The target is subunit IIB of the PTS ascorbate transporter from Aerococcus christensenii. The site spans its C-terminal helix and tail, together with nearby strands and loops, and the binder is an antibody Fv.

Target sequence: MLKIVAACGNGMGSSLMVKLKIESVCQEMGIDAHIDHMSIGDAKNVYRNYDIIICSQALLHNFSQLENIKVIGLRNLLSTEEIKEKFIENDIK

Starting design: VH: EVQLQESGPSLVKPSQTLSLTCSVTGDSIRRGEWNWIRKFPGNKLEYMGYISYDGETSYNPSLESRISITRDTSKNQYYLQLNSVTTEDTATYFCARLARLGRGNYWGQGTTLTVSS VL: QAVVTQESALTTSPGETVTLTCRSSTGAAADGFYTNWVQEKPDHLFTGLIGGKGRRFPGVPARFSGSLIGDKAALTITGAQTEDEAIYFCALWYNKRWVFGGGTKLTVL

The predicted pose of the binder on its target:
């Protein structure tokens, strides 16, 4: 089971929406995953327990020092098509 | 399913360039990371490097001056070049997909290459 | 640079539990390294067992499990079988490349 965290710099509502979109894509693609959502600061503290961080492309630099985690940036956080494309190119199936 | 097949010469002379091809079926090399690994006599594995879906490469520092990994996405193939070979480059060469996030590893059957005069 | 260390050989018996370990010289596996465990059988037959942060690949027997124990990545075989006799390699993802260990020869008697 993959562990994914949706990280956001603003309120809990936008990270929750991204989480829900990721859950929908995982269900459609048949990916066995657990998705959490939290702030960027919290994600940086717990990332060792996750396989993937997903955030806005504009916020990628917040995770640039982390070595043992894949970080995926989205241009449109609510685009299921973009999430699917990023999953495919990063070998997440 | 996903299959990888190495091809190339079985014998290369010292100082020449080793060139190998990996043909991939069942998946596109426009996705994931595609690796070269070699196994020496004595059963030691050495990771050589990868080429990723966006064309980025990363090489073992011990080989960096001699190695080049390239691809042709239209043929769904990726390639290994190793310059200035010596007898110490005699090994079985494998192409492989090693998963960080994906559902499995896929290895070619390997091709044995001997460097001899 | 990074050196990955494994036991050179281990012996077990059918039905017993055996744990193989994999340690990096430059970092603890407790930092959540991406890992790969692969089994090699005769004629260069490589089979992937465990990937990511301890996830068993589809189709791999349930007796194989991956974990992080202290500063090591570990492969545990719960109820070893005679066909599990093989060489087991681990690899750790470090600095944008895989680093292989020397391999563990597992004997099942």

The structures and binding effects described here all come from prediction, not experiment. Numbering runs sequentially along each chain rather than by an antibody scheme. Binder residues carry VH or VL, and residues without a chain label belong to the target.

At the start, VH covers the stretch from Ile88 to Lys93 and reaches Ile52 and Lys70 on the strands, while VL lies against Tyr50, Asp51, Asn68 and Ile69. Each design is compared with the template, the best design so far.

The first design combines VH p.Gly102Arg in CDR-H3 with VL p.Gly32Ala in CDR-L1. The VH glycine makes a backbone-to-backbone hydrogen bond with Asp91, and the VL glycine grazes Arg48 and Asn68. The design ranks far lower, with no reliable docked structure. Either new side chain may crowd a close approach, but the pairing hides which.

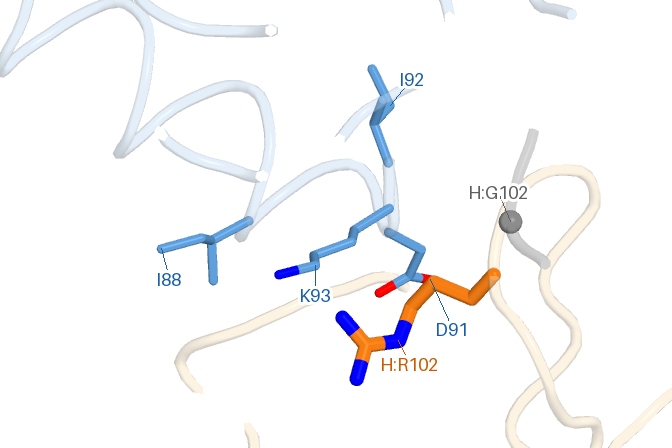
VH p.Gly102Arg near Ile88, Asp91, Ile92 and Lys93, with the old side chain gray, the new one orange and target residues blue. Here and below, any dashes link polar atoms that lie close in one sampled model; a bond that most other predictions lack is treated as absent in the text.

VL p.Trp93Gln replaces a CDR-L3 tryptophan that only brushes Asn68. This change is computed to be unfavorable. Glutamine keeps the same faint contact, so the contacts offer no explanation; the large ring may help support the surrounding loops.

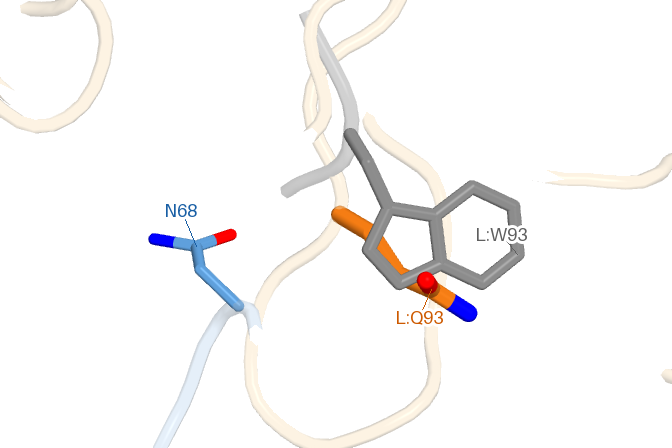
VL p.Trp93Gln beside Asn68.

Next come VH p.Ala99Ser and VH p.Gly102Ser, both in CDR-H3. The alanine has no lasting target contact, while the glycine bonds to the Asp91 backbone. The pair ranks higher and becomes the template. VH Ser99 just reaches Asp91, and VH Ser102 gives up the backbone bond and grazes Leu2. The new bonds appear in the other chain: VL Tyr34 and VL Trp93 gain backbone hydrogen bonds to Asn68, and VL Lys53 bonds to the Arg48 backbone. The serines may let the whole Fv settle differently, though neither can be credited alone.

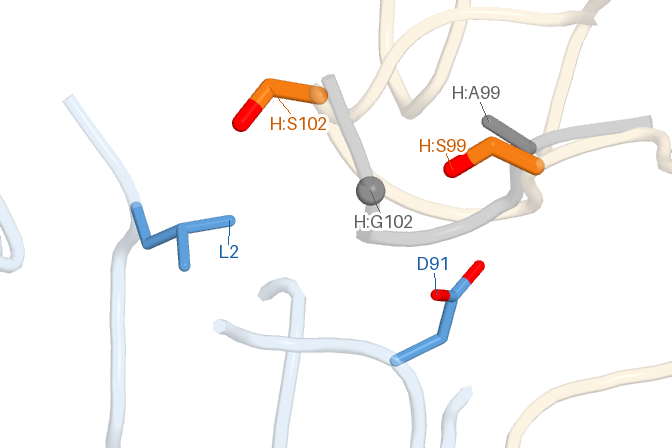
VH p.Gly102Ser and VH p.Ala99Ser near Leu2 and Asp91, with the old binder laid onto the new pose.

VL p.Trp93Leu alters a residue that now packs against Asn68 and holds it by a backbone hydrogen bond. The result ranks far lower. Leucine hardly reaches Asn68, VL Tyr34 loses its backbone bond to that residue, and VL Lys53 stops packing on Tyr50. Hydrophobicity alone seems a poor substitute for the broad, flat indole.

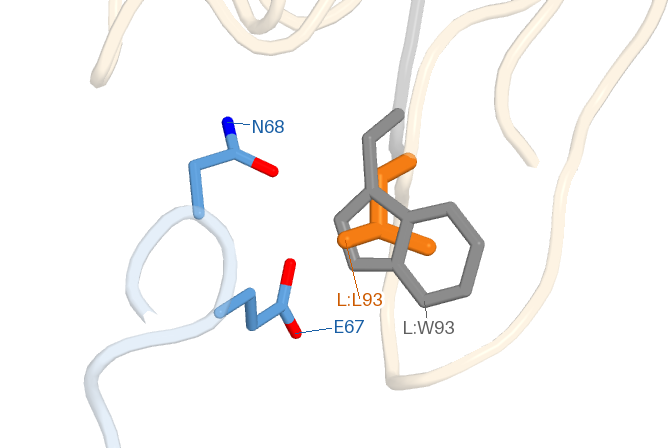
VL p.Trp93Leu near Glu67 and Asn68.

Another design joins VL p.Trp93Leu, at the Asn68 contact, to VH p.Leu101Val, whose CDR-H3 leucine nestles against Leu2, Ile52, Lys70 and Ile92. Together they are computed to be strongly unfavorable. Valine retains only Ile92. VL Leu93 keeps its hold on Asn68 this time, and VL Asp31 gains bonds to Tyr47 and Asn68, but VL Tyr34 loses bonds to Asn68 and Lys70. Removing the tryptophan was already costly alone, so the valine need not be responsible.

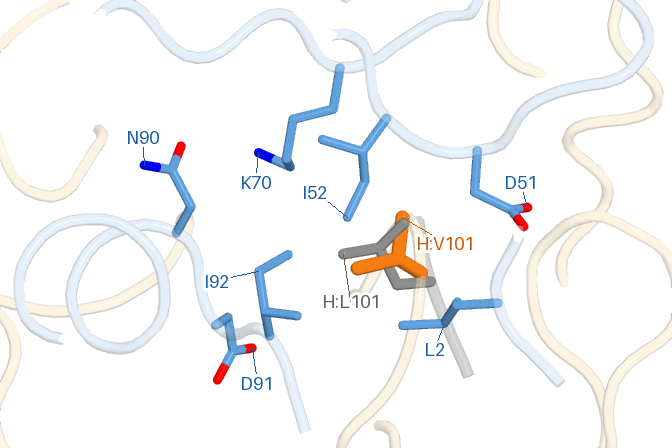
VH p.Leu101Val among Leu2, Ile52, Lys70 and Ile92.

VL p.Asn95Ser shortens a CDR-L3 residue that has a backbone hydrogen bond with Glu67. The ranking is essentially unchanged, and the template stays. Serine preserves the bond, which probably depends little on the side chain.

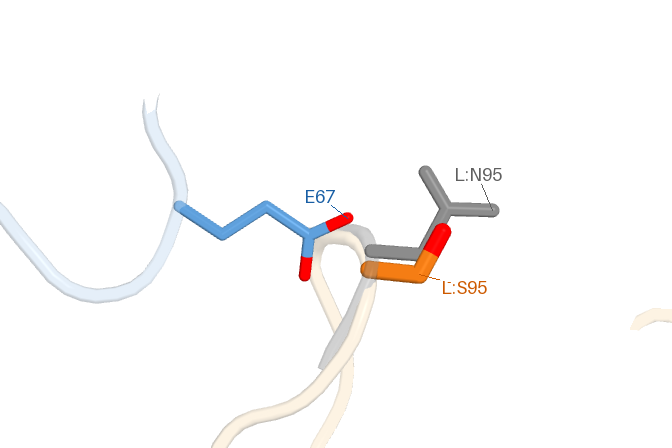
VL p.Asn95Ser beside Glu67.

In CDR-H3, VH p.Arg100Ser removes a positive charge lying close to the likewise positive Lys70. It ranks far lower, and no dependable pose emerges. Relieving repulsion ought to help, so the contacts do not explain this. The arginine may instead shape its loop or contribute to longer-range attraction toward the site's acidic residues.

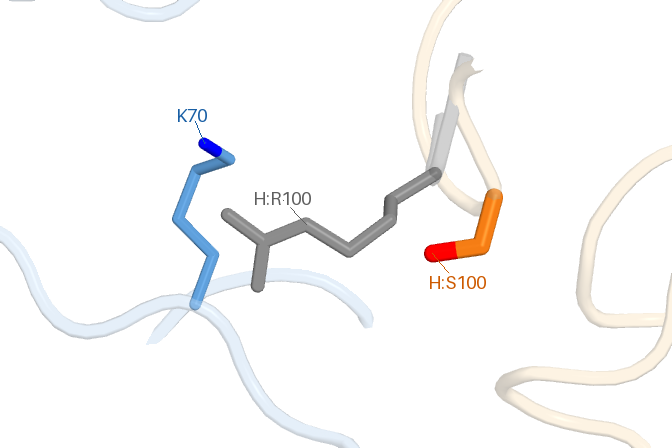
VH p.Arg100Ser near Lys70, laid onto the template's pose.

VH p.Leu101Val is now paired with VL p.Asn95Ser, changing the residues that meet the hydrophobic patch around Ile52 and the loop at Glu67. This design ranks about level with the template and is not kept. Valine packs against Ile52, Lys70 and Ile92, missing only Leu2, and serine keeps the Glu67 bond. With VL Trp93 present, the smaller aliphatic side chain appears sufficient.

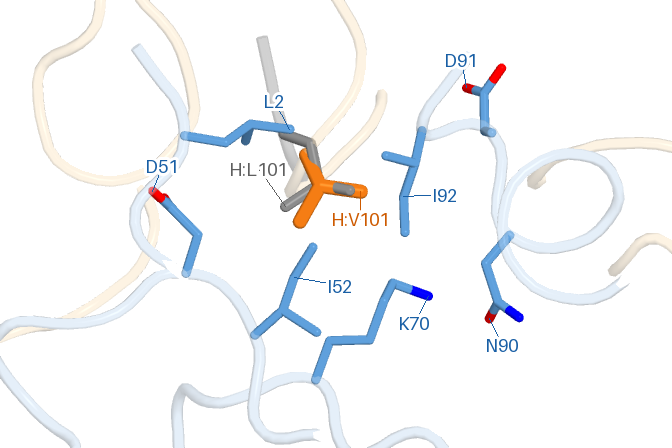
VH p.Leu101Val with Leu2, Ile52, Lys70 and Ile92 around it.

The following design takes VH p.Leu101Val, at that same patch, with VH p.Asn105Gly, at a CDR-H3 position with no persistent target contact. The combination is computed to be favorable, and both changes enter the template. Valine packs against Asp51, Ile52, Lys70 and Ile92, while the glycine stays clear of the target. VH Ser102 now rests on Asp91, and VL Arg55 on Leu2. Glycine may let the loop seat the valine better, but it is never tested alone.

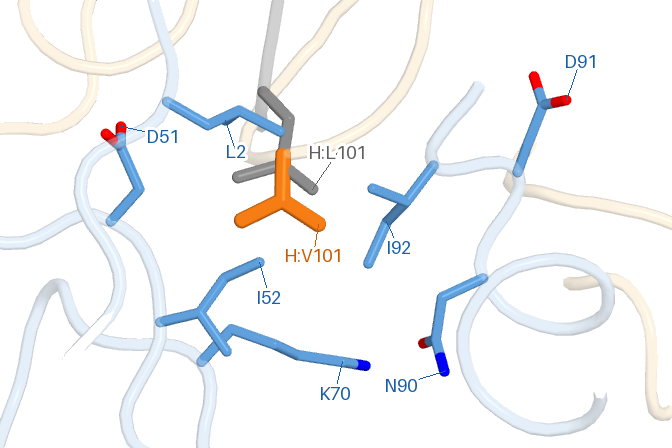
VH p.Leu101Val near Asp51, Ile52, Lys70 and Ile92.

VH p.Arg31Lys changes a CDR-H1 residue lying against Ile88, and VL p.Ala30Tyr changes a CDR-L1 residue that skims Arg48. The design ranks far lower and cannot be placed on the target with confidence. Lysine conserves the charge, whereas tyrosine adds considerable bulk, so crowding in CDR-L1 is a plausible but unproven cause.

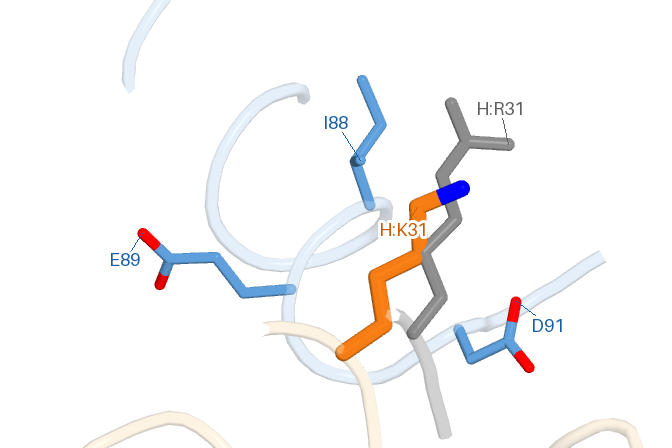
VH p.Arg31Lys near Ile88, Glu89 and Asp91.

VH p.Arg97Ser and VL p.Lys53Gly replace two basic residues. The CDR-H3 arginine forms a salt bridge with Asp91; the CDR-L2 lysine packs on Tyr50 and bonds to the backbones of Arg48, Tyr50 and Asn68. The pair is computed to be highly unfavorable, leaving no credible pose. Neither replacement can reproduce those interactions, and either loss might be enough.

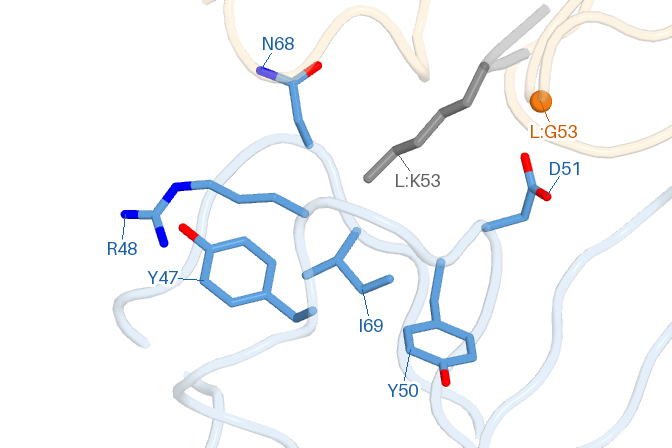
VL p.Lys53Gly near Arg48, Tyr50 and Asn68, laid onto the template's pose.

VH p.Arg31Tyr, at the Ile88 contact, comes with VL p.Phe33Gln, where a CDR-L1 phenylalanine lightly touches Asn68. The computed effect is roughly neutral, so neither is adopted. Tyrosine packs against Ile88 and Glu89, and glutamine against Asn68. Unless the effects cancel, these positions accept quite different chemistry, and extra contact need not improve a design.

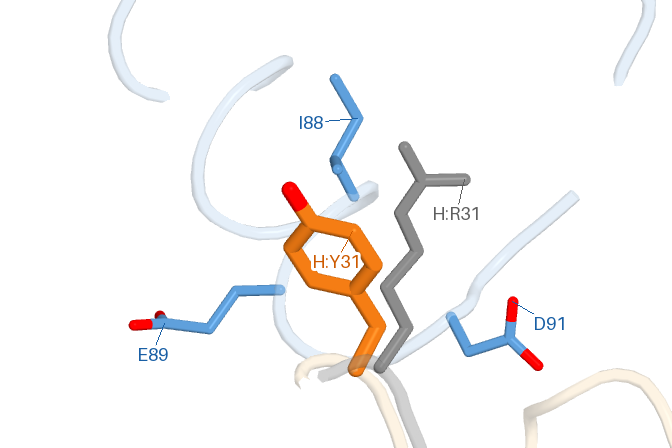
VH p.Arg31Tyr near Ile88, Glu89 and Asp91.

The next changes are VH p.Gly32Glu and VL p.Asn95Gln. The CDR-H1 glycine bonds backbone to backbone with Glu89, and the asparagine only grazes Glu67 in this template. The design ranks far lower, without a trustworthy complex. Glutamate would bring bulk and negative charge near Glu89 and Asp91, making it the likelier cause, although the glutamine cannot be excluded.

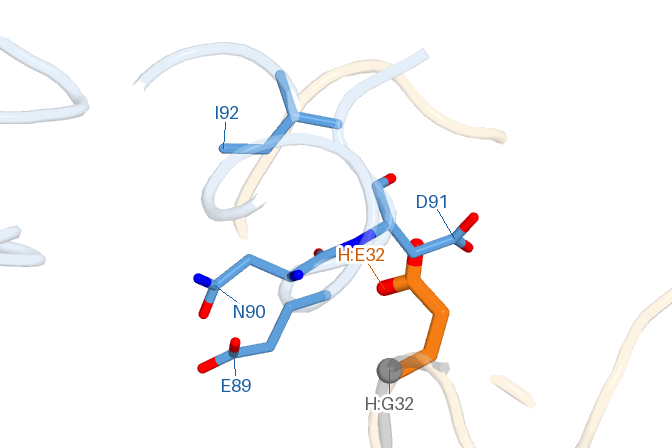
VH p.Gly32Glu near Glu89, Asn90, Asp91 and Ile92, laid onto the template's pose.

VL p.Trp93Leu returns on the updated template, where tryptophan still packs on Asn68 and makes its backbone bond. It ranks lower. Leucine keeps the bond but loses the packing. Across the variants here, the ring seems to provide a fit or support that the backbone bond cannot replace.

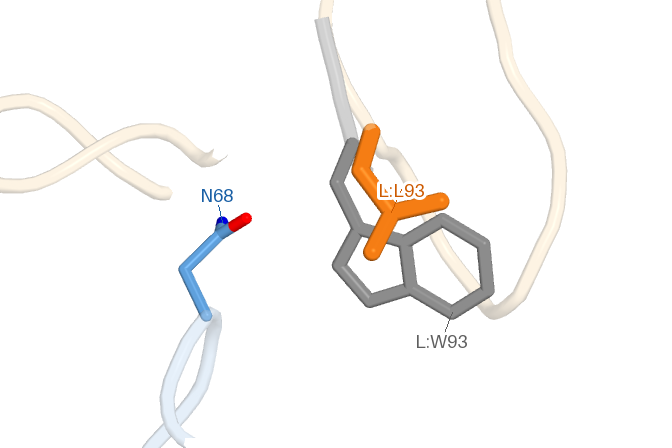
VL p.Trp93Leu beside Asn68.

VL p.Lys53Tyr replaces the lysine bonded to the Arg48, Tyr50 and Asn68 backbones, alongside VL p.Asn95Ser at the faint Glu67 contact. This is computed to be strongly unfavorable, and the docking becomes uncertain. The serine was neutral on an earlier template, which points to the tyrosine. A rigid ring with one hydroxyl probably cannot stand in for a flexible, charged amine among several backbone carbonyls.

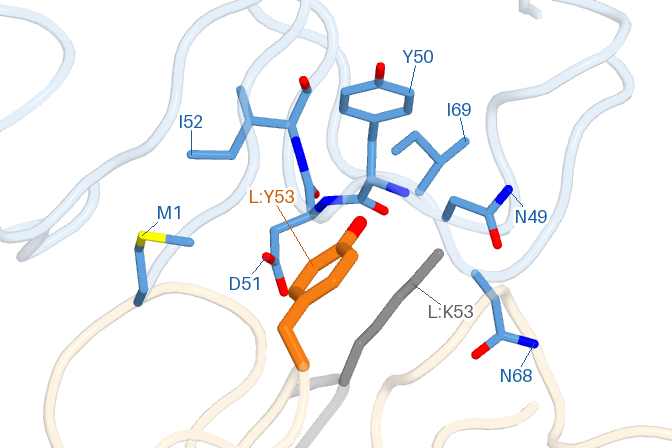
VL p.Lys53Tyr near Tyr50, Asp51 and Asn68, laid onto the template's pose.

Within CDR-L1, VL p.Ala30Thr and VL p.Gly32Asn enlarge two residues that brush Arg48, with the glycine also brushing Asn68. The pair ranks far lower and yields no convincing pose. Light contact need not mean spare room: this loop may require small residues, or a backbone shape that glycine permits.

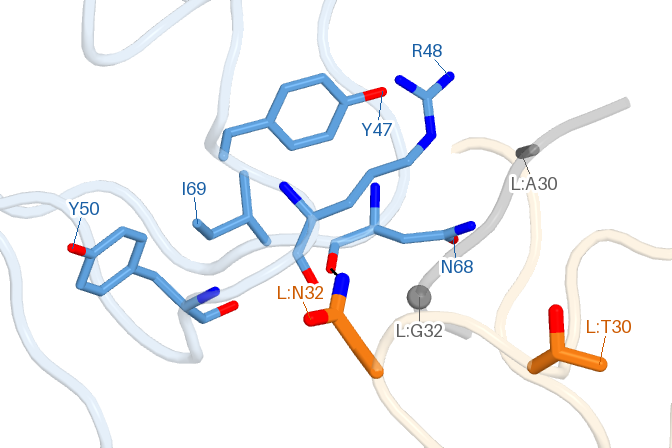
VL p.Gly32Asn and VL p.Ala30Thr near Tyr47, Arg48 and Asn68.

VH p.Gly104Thr adds a side chain at a CDR-H3 position with no consistent target contact. It ranks higher and is carried into the template. Threonine just touches Asp91, and VL Arg55 gains packing against Met1. So little direct contact suggests an indirect benefit, perhaps from a branched residue restraining the loop.

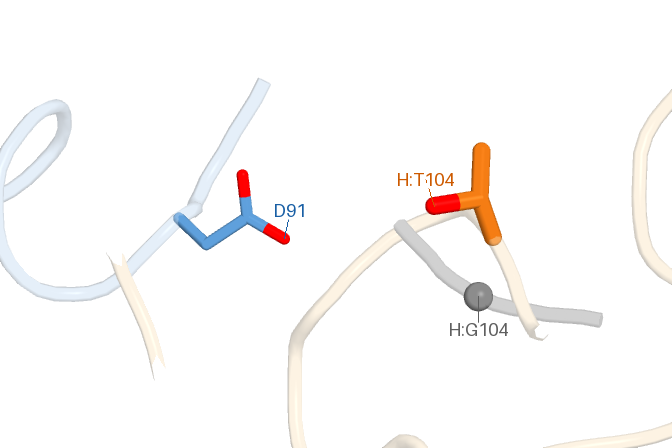
VH p.Gly104Thr beside Asp91.

VH p.Arg100Tyr replaces the arginine near Lys70, while VL p.Gly32Asn replaces the glycine skimming Arg48 and Asn68. The computed outcome is markedly unfavorable. Tyrosine packs on Ile69 and Lys70 and bonds to the Lys70 backbone, and asparagine only grazes Asn68. VH Tyr53 trades its hydrogen bond with Glu89 for one with Asn90, and VL Tyr34 gains a bond to Asp51, but VH Val101 loses its packing there. The interface seems to shift despite the attractive new contacts. Both positions appear in earlier low-ranking designs, so either change could be responsible.

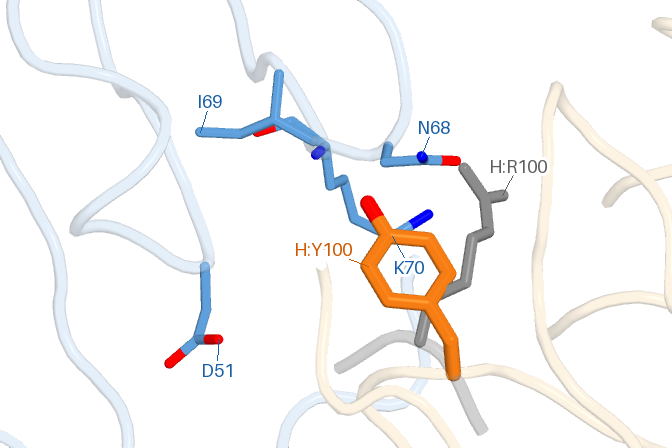
VH p.Arg100Tyr near Asp51, Asn68, Ile69 and Lys70.

The best design overall carries VH p.Ala99Ser, p.Leu101Val, p.Gly102Ser, p.Gly104Thr and p.Asn105Gly, all in CDR-H3, with VL unchanged. It ranks far higher than the start, and its interface is predicted with confidence.

Final design: VH: EVQLQESGPSLVKPSQTLSLTCSVTGDSIRRGEWNWIRKFPGNKLEYMGYISYDGETSYNPSLESRISITRDTSKNQYYLQLNSVTTEDTATYFCARLSRVSRTGYWGQGTTLTVSS VL: QAVVTQESALTTSPGETVTLTCRSSTGAAADGFYTNWVQEKPDHLFTGLIGGKGRRFPGVPARFSGSLIGDKAALTITGAQTEDEAIYFCALWYNKRWVFGGGTKLTVL

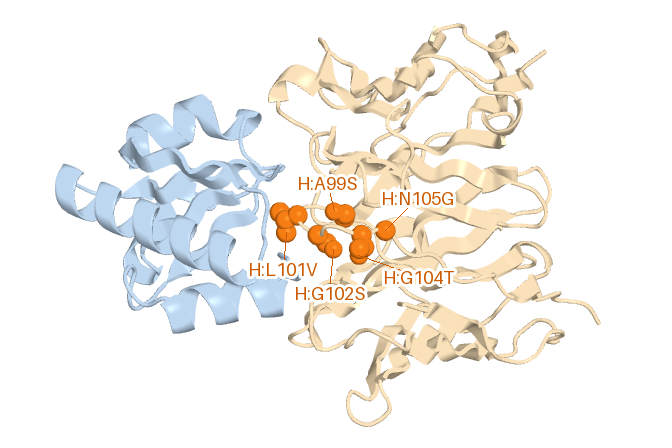
The whole final complex, with the target pale blue, the binder pale orange and side chains that differ from the start as orange spheres.

Against this target, the predictions favor an aliphatic side chain at VH 101, valine or leucine, on the patch formed by Ile52, Lys70 and Ile92. Around it they favor serines at VH 99 and 102, threonine at VH 104 and glycine at VH 105, with only the threonine's benefit isolated. They also favor keeping VH Arg100, despite its apparent repulsion from Lys70.

The preferred design meets the site's charges with salt bridges from VH Arg97 to Asp91, VH Asp27 to Lys93, VL Arg55 to Asp51 and VL Asp31 to Arg48, though none is tested singly. The exposed backbone around Tyr50 and Asn68 is served by the amine of VL Lys53 and by VL Tyr34, while Asn68 is best paired with the large ring of VL Trp93. VH 31, VL 33 and VL 95 look more permissive.

The predictions disfavor shrinking VL Trp93 or replacing VL Lys53 or VH Arg100. On the evidence of paired changes only, they also discourage arginine at VH 102, an acidic side chain at VH 32, and added bulk at VL 30 or VL 32.